The binder covered a polar, positively charged surface on a transcriptional repressor from Actinomycetota, where two helices and their adjoining loops presented several arginines beside serine and asparagine side chains. The binder itself was a 64-residue minibinder with two helices.

Target sequence, possibly a single domain of the protein: MDLDATLRSHGHRVTRPRHVVWQVLAETDGHLNAQEITERVHALDPGVNQSSIYRTLALFTEIDLVRESRLGDAATWERSHGDAVIHLVCGVCGTVHHHHAPSVEALHRDLTSHGGFVTEAIDVRVTGRCADCNPL

Starting binder sequence: NPVEWSDRLIDDFLDLLEFARDLQKMLREVKRTGSKALERKFIQELKAFKKDVKKFRQKVAAAQ

Modelled complex:
Amino acid sequence: MDLDATLRSHGHRVTRPRHVVWQVLAETDGHLNAQEITERVHALDPGVNQSSIYRTLALFTEIDLVRESRLGDAATWERSHGDAVIHLVCGVCGTVHHHHAPSVEALHRDLTSHGGFVTEAIDVRVTGRCADCNPL
Amino acid sequence: NPVEWSDRLIDDFLDLLEFARDLQKMLREVKRTGSKALERKFIQELKAFKKDVKKFRQKVAAAQ
């Protein structure tokens, strides 16, 4: 993915804060909260204002480069996966696993075929217990 | 003197201008809708903007 071209195609400036925030999210597999993102961004460029980080996250969410989710009471962000990925959240350890499910792809097709509804996103979150936290 | 601003300082200034424009849009929506949630968000964002302006002024002073 070409961040510069994507930003320009949506009418947005290419800026240093946007590059640094993207680098943090692109290099991370999984969800990050605001504190984790801020710490990693400041490790790369301590001069980036926290407001710029938040405004960048909002911008990236608007153009679907990242997705905002709630894990408990806190917002988290991760790269958009572009297809039917189910988020499996362990209620015990809090680990989020990504599961590619052809059934979500089938749901997308069904919604489009039967009603002509233009589905822009399907976000499926499943809460349970991971194998490590599953009681015997 | 602005003619002496580094590229980084110019970029910081432009980021502030974008932030101000975002605040203007948000204020219009607060006034149009009367939303208390959006009003609270605007107040929070305005405080953040004030902090960023202060930081920018300090950077300008240091660049003399």

Every structure and outcome here was computed by a predictive model, and none was measured in an assay.

At the start, D11, D15, E18 and D22 on binder helix 1 formed salt bridges with the target arginines R13, R18 and R55, while D52 on helix 2 met target N49 and S51. Each mutant was compared with the parent sequence, meaning the best design at that point, and its changes were carried forward only if it scored above that parent.

The first mutant, R8->A, removed a helix 1 arginine that formed a salt bridge with target D45. The change was predicted to be harmless but brought no gain, so R8 stayed. Alanine made no lasting contact with the target, which suggested that this bridge contributed little to the starting interface.

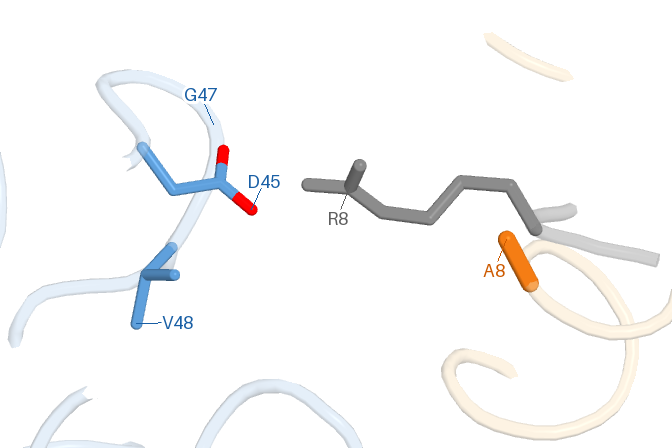
R8->A near target D45, G47 and V48, with the old side chain in gray, the new one in orange and target residues in blue. These views use one predicted model apiece and draw its polar contacts as dashes; the text goes by what most predictions agree on, which may be fewer bonds.

R8->K/D15->P/K55->M altered both helices. Binder R8 had paired with target D45, and D15 had made a hydrogen bond to target S52 and a salt bridge with R55. On helix 2, K55 only grazed target N49. This mutant was a far poorer predicted binder, and the model could not place it reliably. Proline at position 15 was a plausible cause, since it removes the carboxylate and can distort a helix, but the changes were not separated.

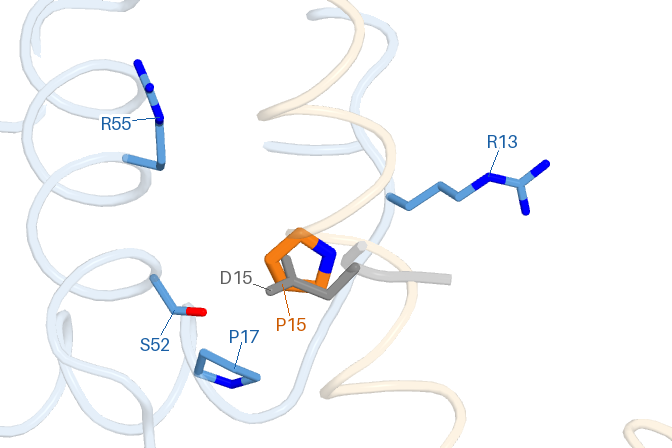
D15->P with target R13, P17, S52 and R55.

In L14->I/K55->Y/K59->R, the helix 1 leucine had rested against target R13, while the two helix 2 lysines lightly brushed target N49 and G47, respectively. The mutant scored below the parent sequence. Its position on the target was uncertain, so contacts could not show which change was responsible.

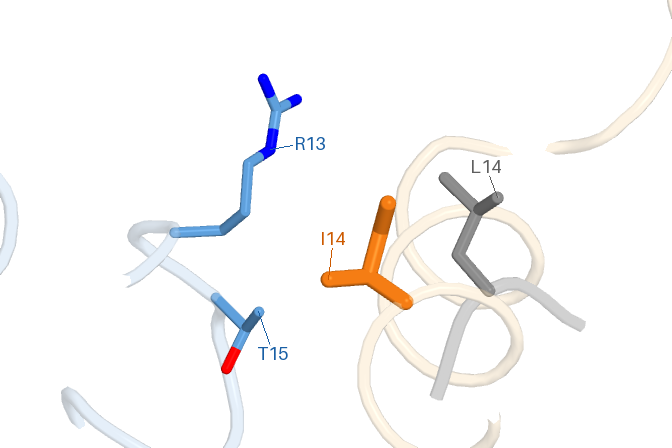
L14->I beside target R13 and T15.

F19->Q replaced a helix 1 aromatic ring, which lay against target S51 and R55, with a flexible amide. The change was expected to reduce affinity, and no dependable binding arrangement emerged. A flat ring can pack along an arginine side chain, and glutamine probably offered a poorer surface for this.

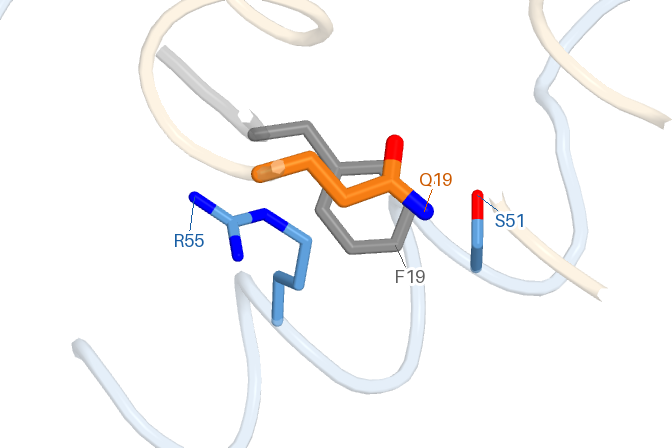
F19->Q next to target S51 and R55.

L14->N put a small polar residue in place of the helix 1 leucine that leaned on target R13. The mutant was a better predicted binder and became the parent sequence. N14 had no persistent target contact, but binder D15 now touched target P17, binder K59 hydrogen-bonded to the backbone of target G47, and binder R21 came close to the like-charged target R13. The benefit may have been indirect, arising from a small adjustment in how the binder sat.

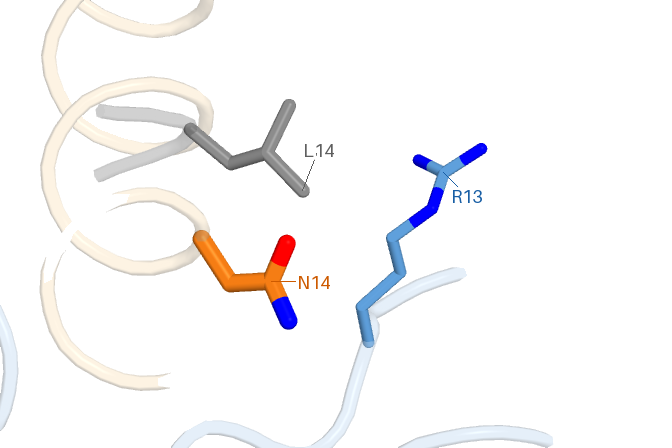
L14->N alongside target R13.

D15->Y removed the helix 1 aspartate that touched target P17, hydrogen-bonded to S52 and paired with R55. By the model, this mutant was much less likely to bind, and it could not be positioned with confidence. The site appeared to need a compact acid, whose charge and fit a bulky, neutral tyrosine could not reproduce.

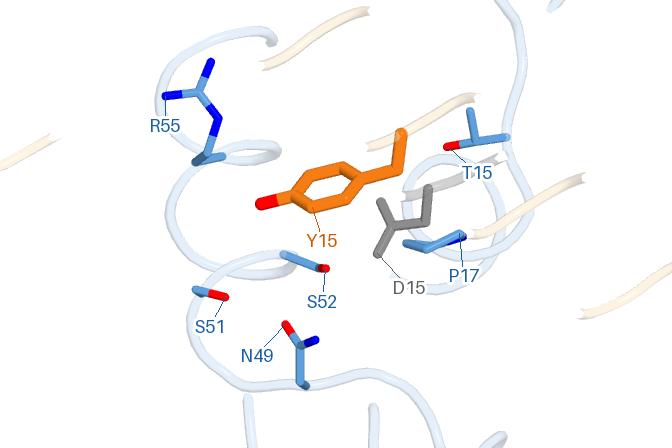
D15->Y among target T15, P17, N49, S51, S52 and R55.

With F19->N, a short amide took the place of the ring lying on target S51 and R55. The change was predicted to be very harmful and left the modelled complex uncertain. Together with the glutamine result, it implied that this position needed a broad packing surface despite its polar surroundings.

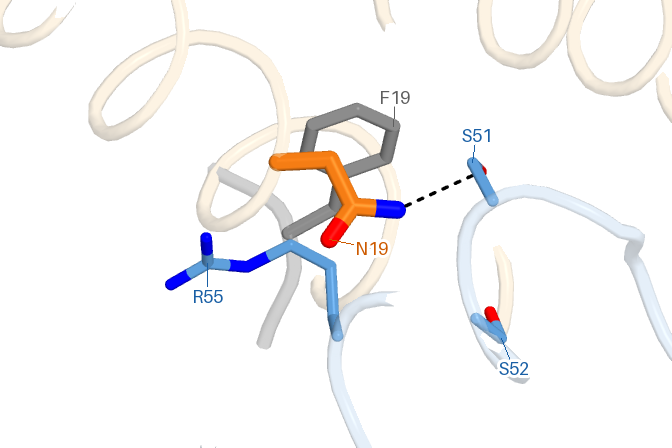
F19->N with target S51, S52 and R55.

F19->Y/R21->P/E45->W combined two changes on helix 1 with one on helix 2. Binder F19 had contacted target S51 and R55, binder R21 had pressed against the similarly charged target R13, and binder E45 had scarcely reached target R55. The mutant scored far above the parent sequence, and all three changes were carried forward.

The binder shifted on the target. Y19 kept the ring's earlier partners and added target Y54, W45 also packed against Y54, and P21 made no steady contact. Binder D11 and D15 gained salt bridges with target R13, and D11 reached target T15. In exchange, D15 lost target P17 and R55, and binder E18 stopped packing against target R13. Relief of charge repulsion and new aromatic packing were both plausible contributors, but this mutant could not distinguish them.

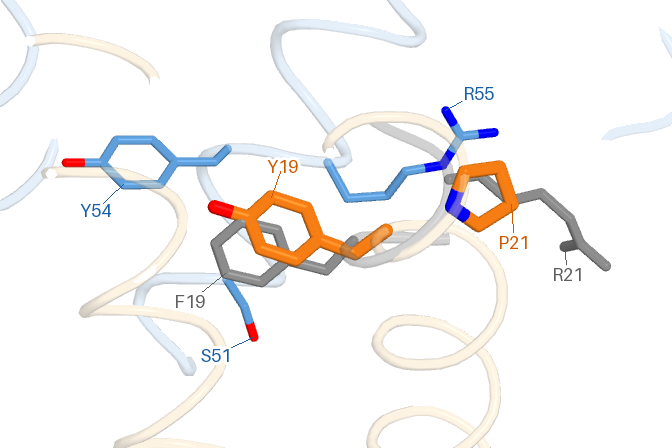
F19->Y/R21->P with target S51, Y54 and R55, the earlier binder superimposed on the new pose.

D12->Q neutralized a helix 1 aspartate that had only marginal contact with target N49. It was expected to reduce affinity sharply. Q12 held no stable contact, binder R8 lost its bridge to target D45, and binder D11 lost target R13 and T15. The aspartate's own contacts did not explain so large an effect, though its charge may have helped to orient the helix on this basic surface.

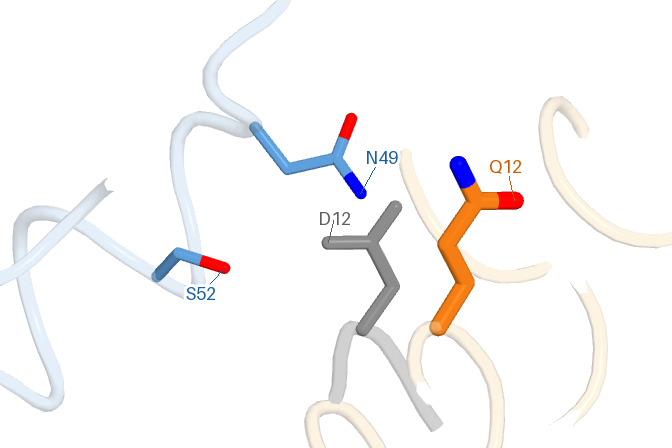
D12->Q near target N49 and S52.

E18->I exchanged a helix 1 glutamate for a branched hydrophobic residue. The glutamate had formed salt bridges with target R13, R18 and R55 and had lain along R55. The result was a much poorer predicted binder with no reliable placement, probably because isoleucine could not balance the charge of the clustered arginines.

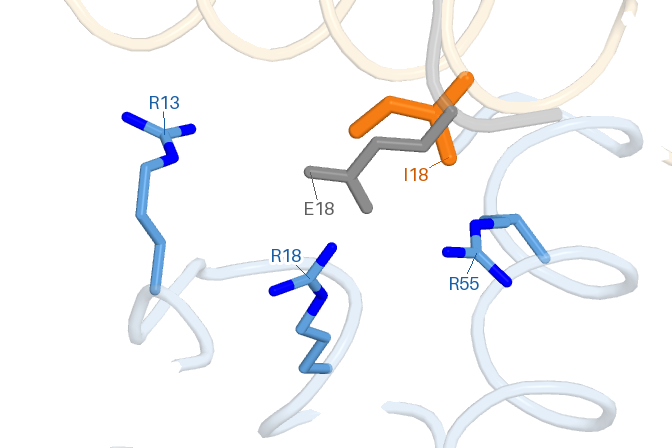
E18->I amid target R13, R18 and R55.

D52->R reversed a charge on helix 2. The aspartate had nestled against target N49 and S51, with hydrogen bonds to the backbone of Q50 and S51 and to the S51 side chain. The mutant scored far below the parent sequence, and the model found no convincing complex. Aspartate is well suited to accepting hydrogen bonds from backbone amides at the start of a helix, a role that the long, positive arginine presumably could not fill.

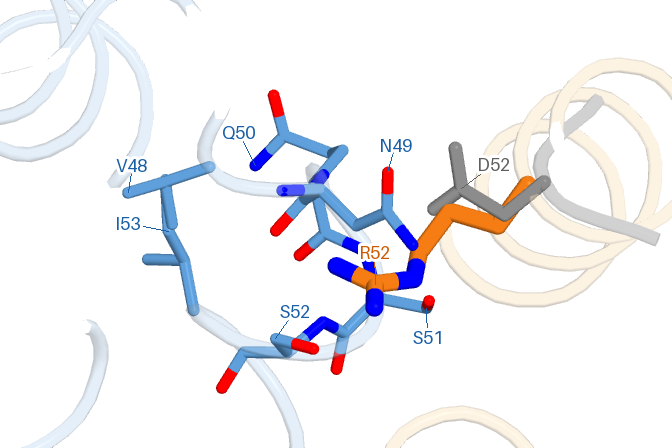
D52->R with target V48, N49, Q50, S51, S52 and I53, the mutant superimposed on the parent's pose.

R8->K/D11->N/L16->Y lay entirely on helix 1. R8 had paired with target D45 while sitting near target R16, D11 had bridged to target R13 and touched T15, and L16 had skimmed target S51. The combination was predicted to be strongly harmful. K8 hydrogen-bonded to the backbone of target G47, N11 to target R13 and Y16 to target N49. Binder D12 and W45 also gained contacts, but binder D15 stopped packing against target S52 and binder K55 lost its bond to target N49. The new contacts may have been poor compensation for the lost salt bridges, although no single change could be blamed.

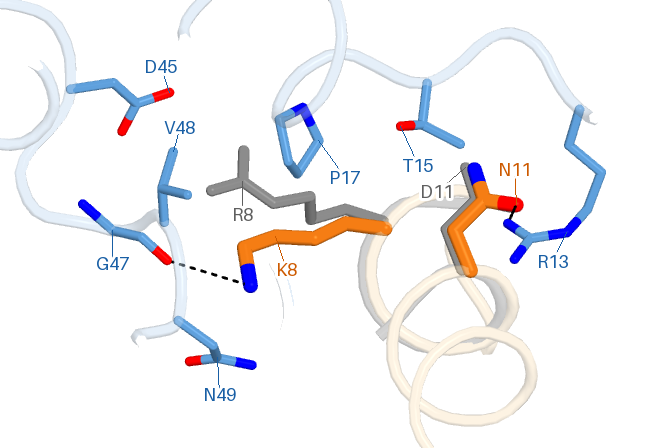
R8->K/D11->N with target R13, T15, P17, D45, G47, V48 and N49.

On helix 2, L38->Q/W45->R/A48->N replaced a leucine at the edge of target R70, the tryptophan on target Y54 and an alanine tucked against target Q50 and Y54. The model rated this mutant far less likely to bind. None of the new residues kept a steady contact. Binder K41 lost its salt bridge with target E68, binder Q44 its hydrogen bond to target Y54, and binder D22 its packing against target R55, though binder K59 regained the target G47 backbone. The polar replacements together probably disrupted the packing around Y54.

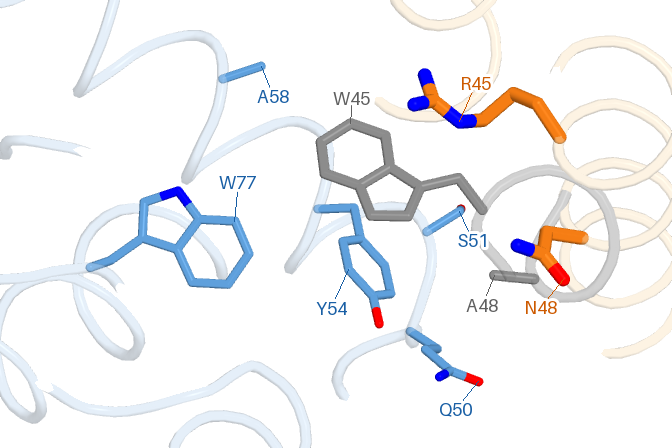
W45->R/A48->N facing target Q50, S51, Y54, A58 and W77.

N14->D/E18->Y/Y19->V altered the middle of helix 1. By then N14 touched target R13, E18 bridged target R13, R18 and R55, and Y19 covered target S51, Y54 and R55. A large loss of affinity was predicted. D14 had no lasting contact, Y18 only packed against target R55, and V19 reached only target S51. The salt bridges from binder D15 to target R18 and from binder K41 to target E68 also disappeared. The result fitted a need for an acid at 18 and a ring at 19, without isolating either.

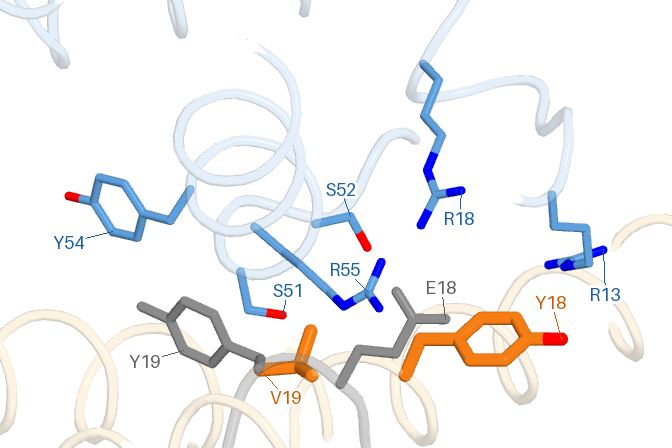
E18->Y/Y19->V with target R13, R18, S51, S52, Y54 and R55.

Y19->F removed the hydroxyl from the helix 1 ring that lay across target S51, Y54 and R55. The change was predicted to be helpful and entered the parent sequence. F19 kept the same partners, and binder W45 gained contact with target W77. The ring thus seemed to supply the useful packing, while the hydroxyl may have hindered the fit. By inference, the earlier gain from F19->Y/R21->P/E45->W came from P21, W45 or both.

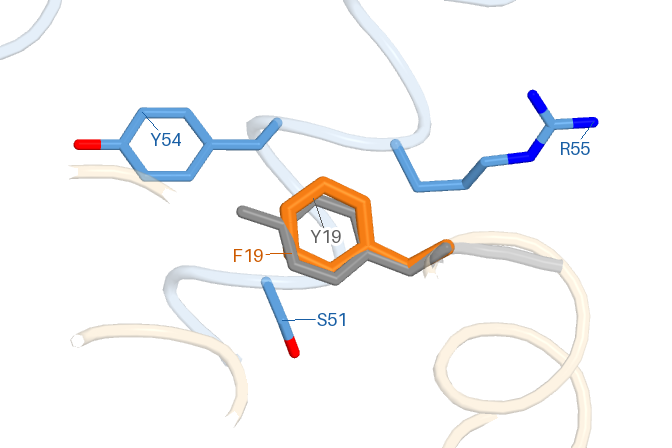
Y19->F against target S51, Y54 and R55.

R40->L replaced a helix 2 arginine that was paired with D73 in a target loop. The mutant scored about level with the parent sequence, so R40 was retained. Leucine found no steady partner, suggesting that this outlying salt bridge was dispensable.

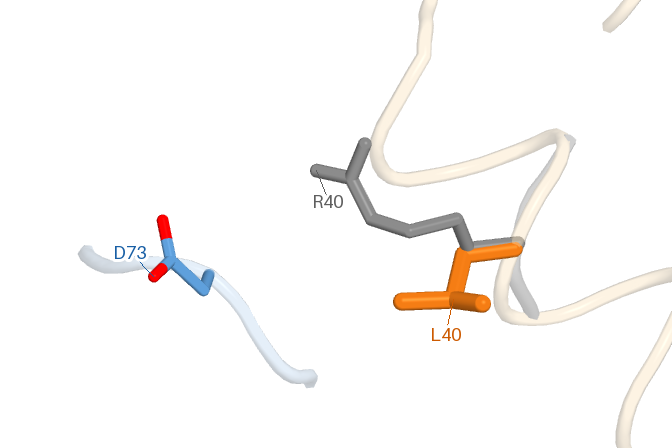
R40->L opposite target D73.

D52->H placed an imidazole ring where the helix 2 aspartate had touched target N49 and S51 and bonded to the Q50 and S51 backbone. It gave a far poorer predicted binder. H52 still touched and hydrogen-bonded to target N49 and S51, but the backbone bonds were gone, and binder R8 lost its links to target D45 and G47. As with arginine, the likely problem was that a larger residue could not cap the target helix as a small carboxylate did.

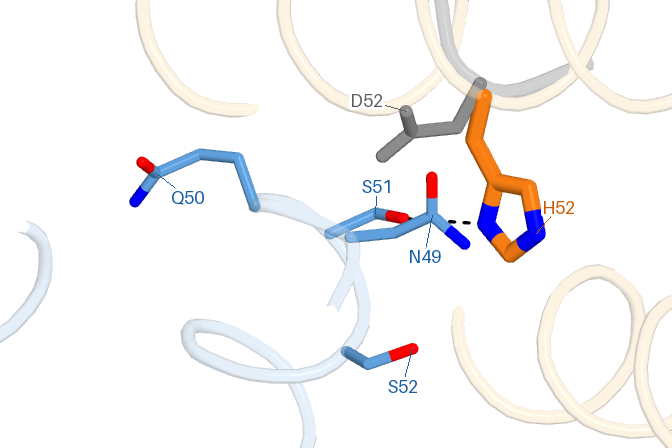
D52->H beside target N49, Q50, S51 and S52.

D22->P removed a helix 1 aspartate that lay against target R55 and formed a salt bridge with it. By the model, binding became much less likely. Proline hardly reached R55, and binder R8 again lost target D45 and G47. Both the missing charge and distortion from a second proline next to binder P21 could have contributed.

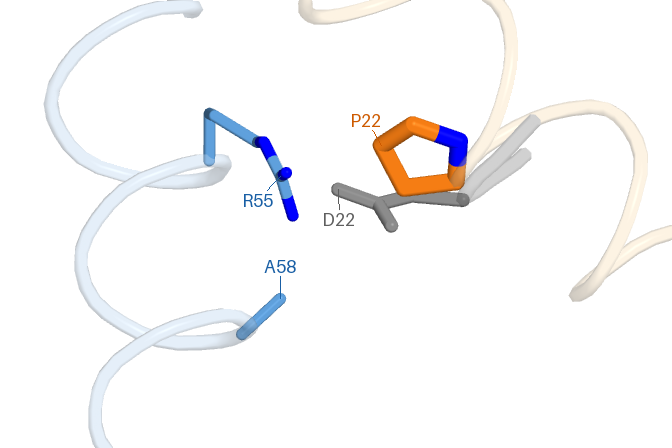
D22->P near target R55 and A58.

K55->A shortened a helix 2 lysine that hydrogen-bonded to target N49. The predicted effect was neutral, and the parent sequence stayed as it was. Alanine made no persistent contact, so the bond from this flexible lysine had probably added little.

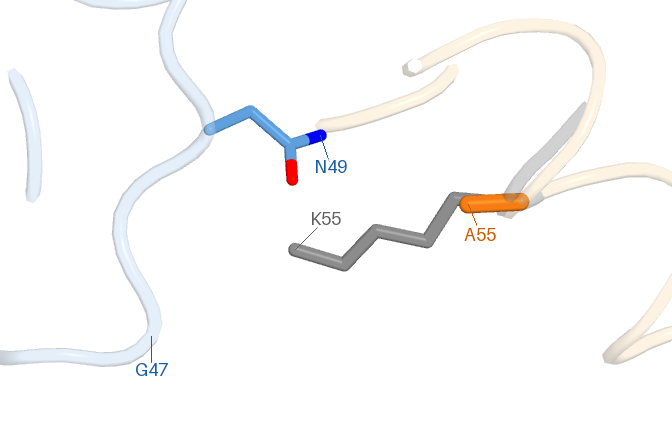
K55->A with target G47 and N49.

The best design overall carried L14->N/R21->P/E45->W, with the original phenylalanine restored at position 19. It was a far better predicted binder than the starting design, and its interface was modelled with confidence.

Final binder sequence: NPVEWSDRLIDDFNDLLEFAPDLQKMLREVKRTGSKALERKFIQWLKAFKKDVKKFRQKVAAAQ

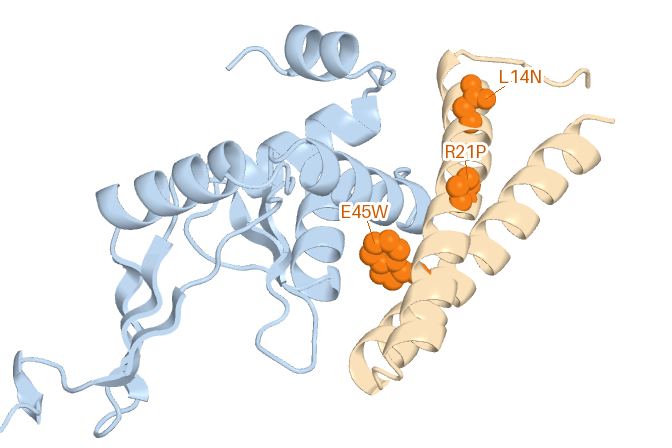
The whole final complex, with the target in pale blue, the binder in pale orange and side chains that differ from the start as orange spheres.

Against this target, the predictions favored an acidic face on binder helix 1. D15 and E18 had the clearest support as partners for the target's R13, R18 and R55 cluster. D22 and D11 extended that face, although one was tested only with proline and the other only alongside further changes, and D12 mattered despite little direct contact. On helix 2, position 52 favored a short acid that could accept hydrogen bonds from the backbone of target Q50 and S51.

The predictions also favored nonpolar packing around target Y54 and R55. Phenylalanine was the best residue tried at binder position 19. Tryptophan at 45, which reached target Y54, A58 and W77, and a small alanine at 48 were supported only by combined changes. Binder position 14 did better with asparagine than with leucine, while R8, R40 and K55 could each be replaced at little predicted cost where tested. The changes to avoid, by the model, were neutralizing or reversing the central acids, replacing them with proline or bulky residues, and trading the aromatic contacts for polar, nonaromatic side chains.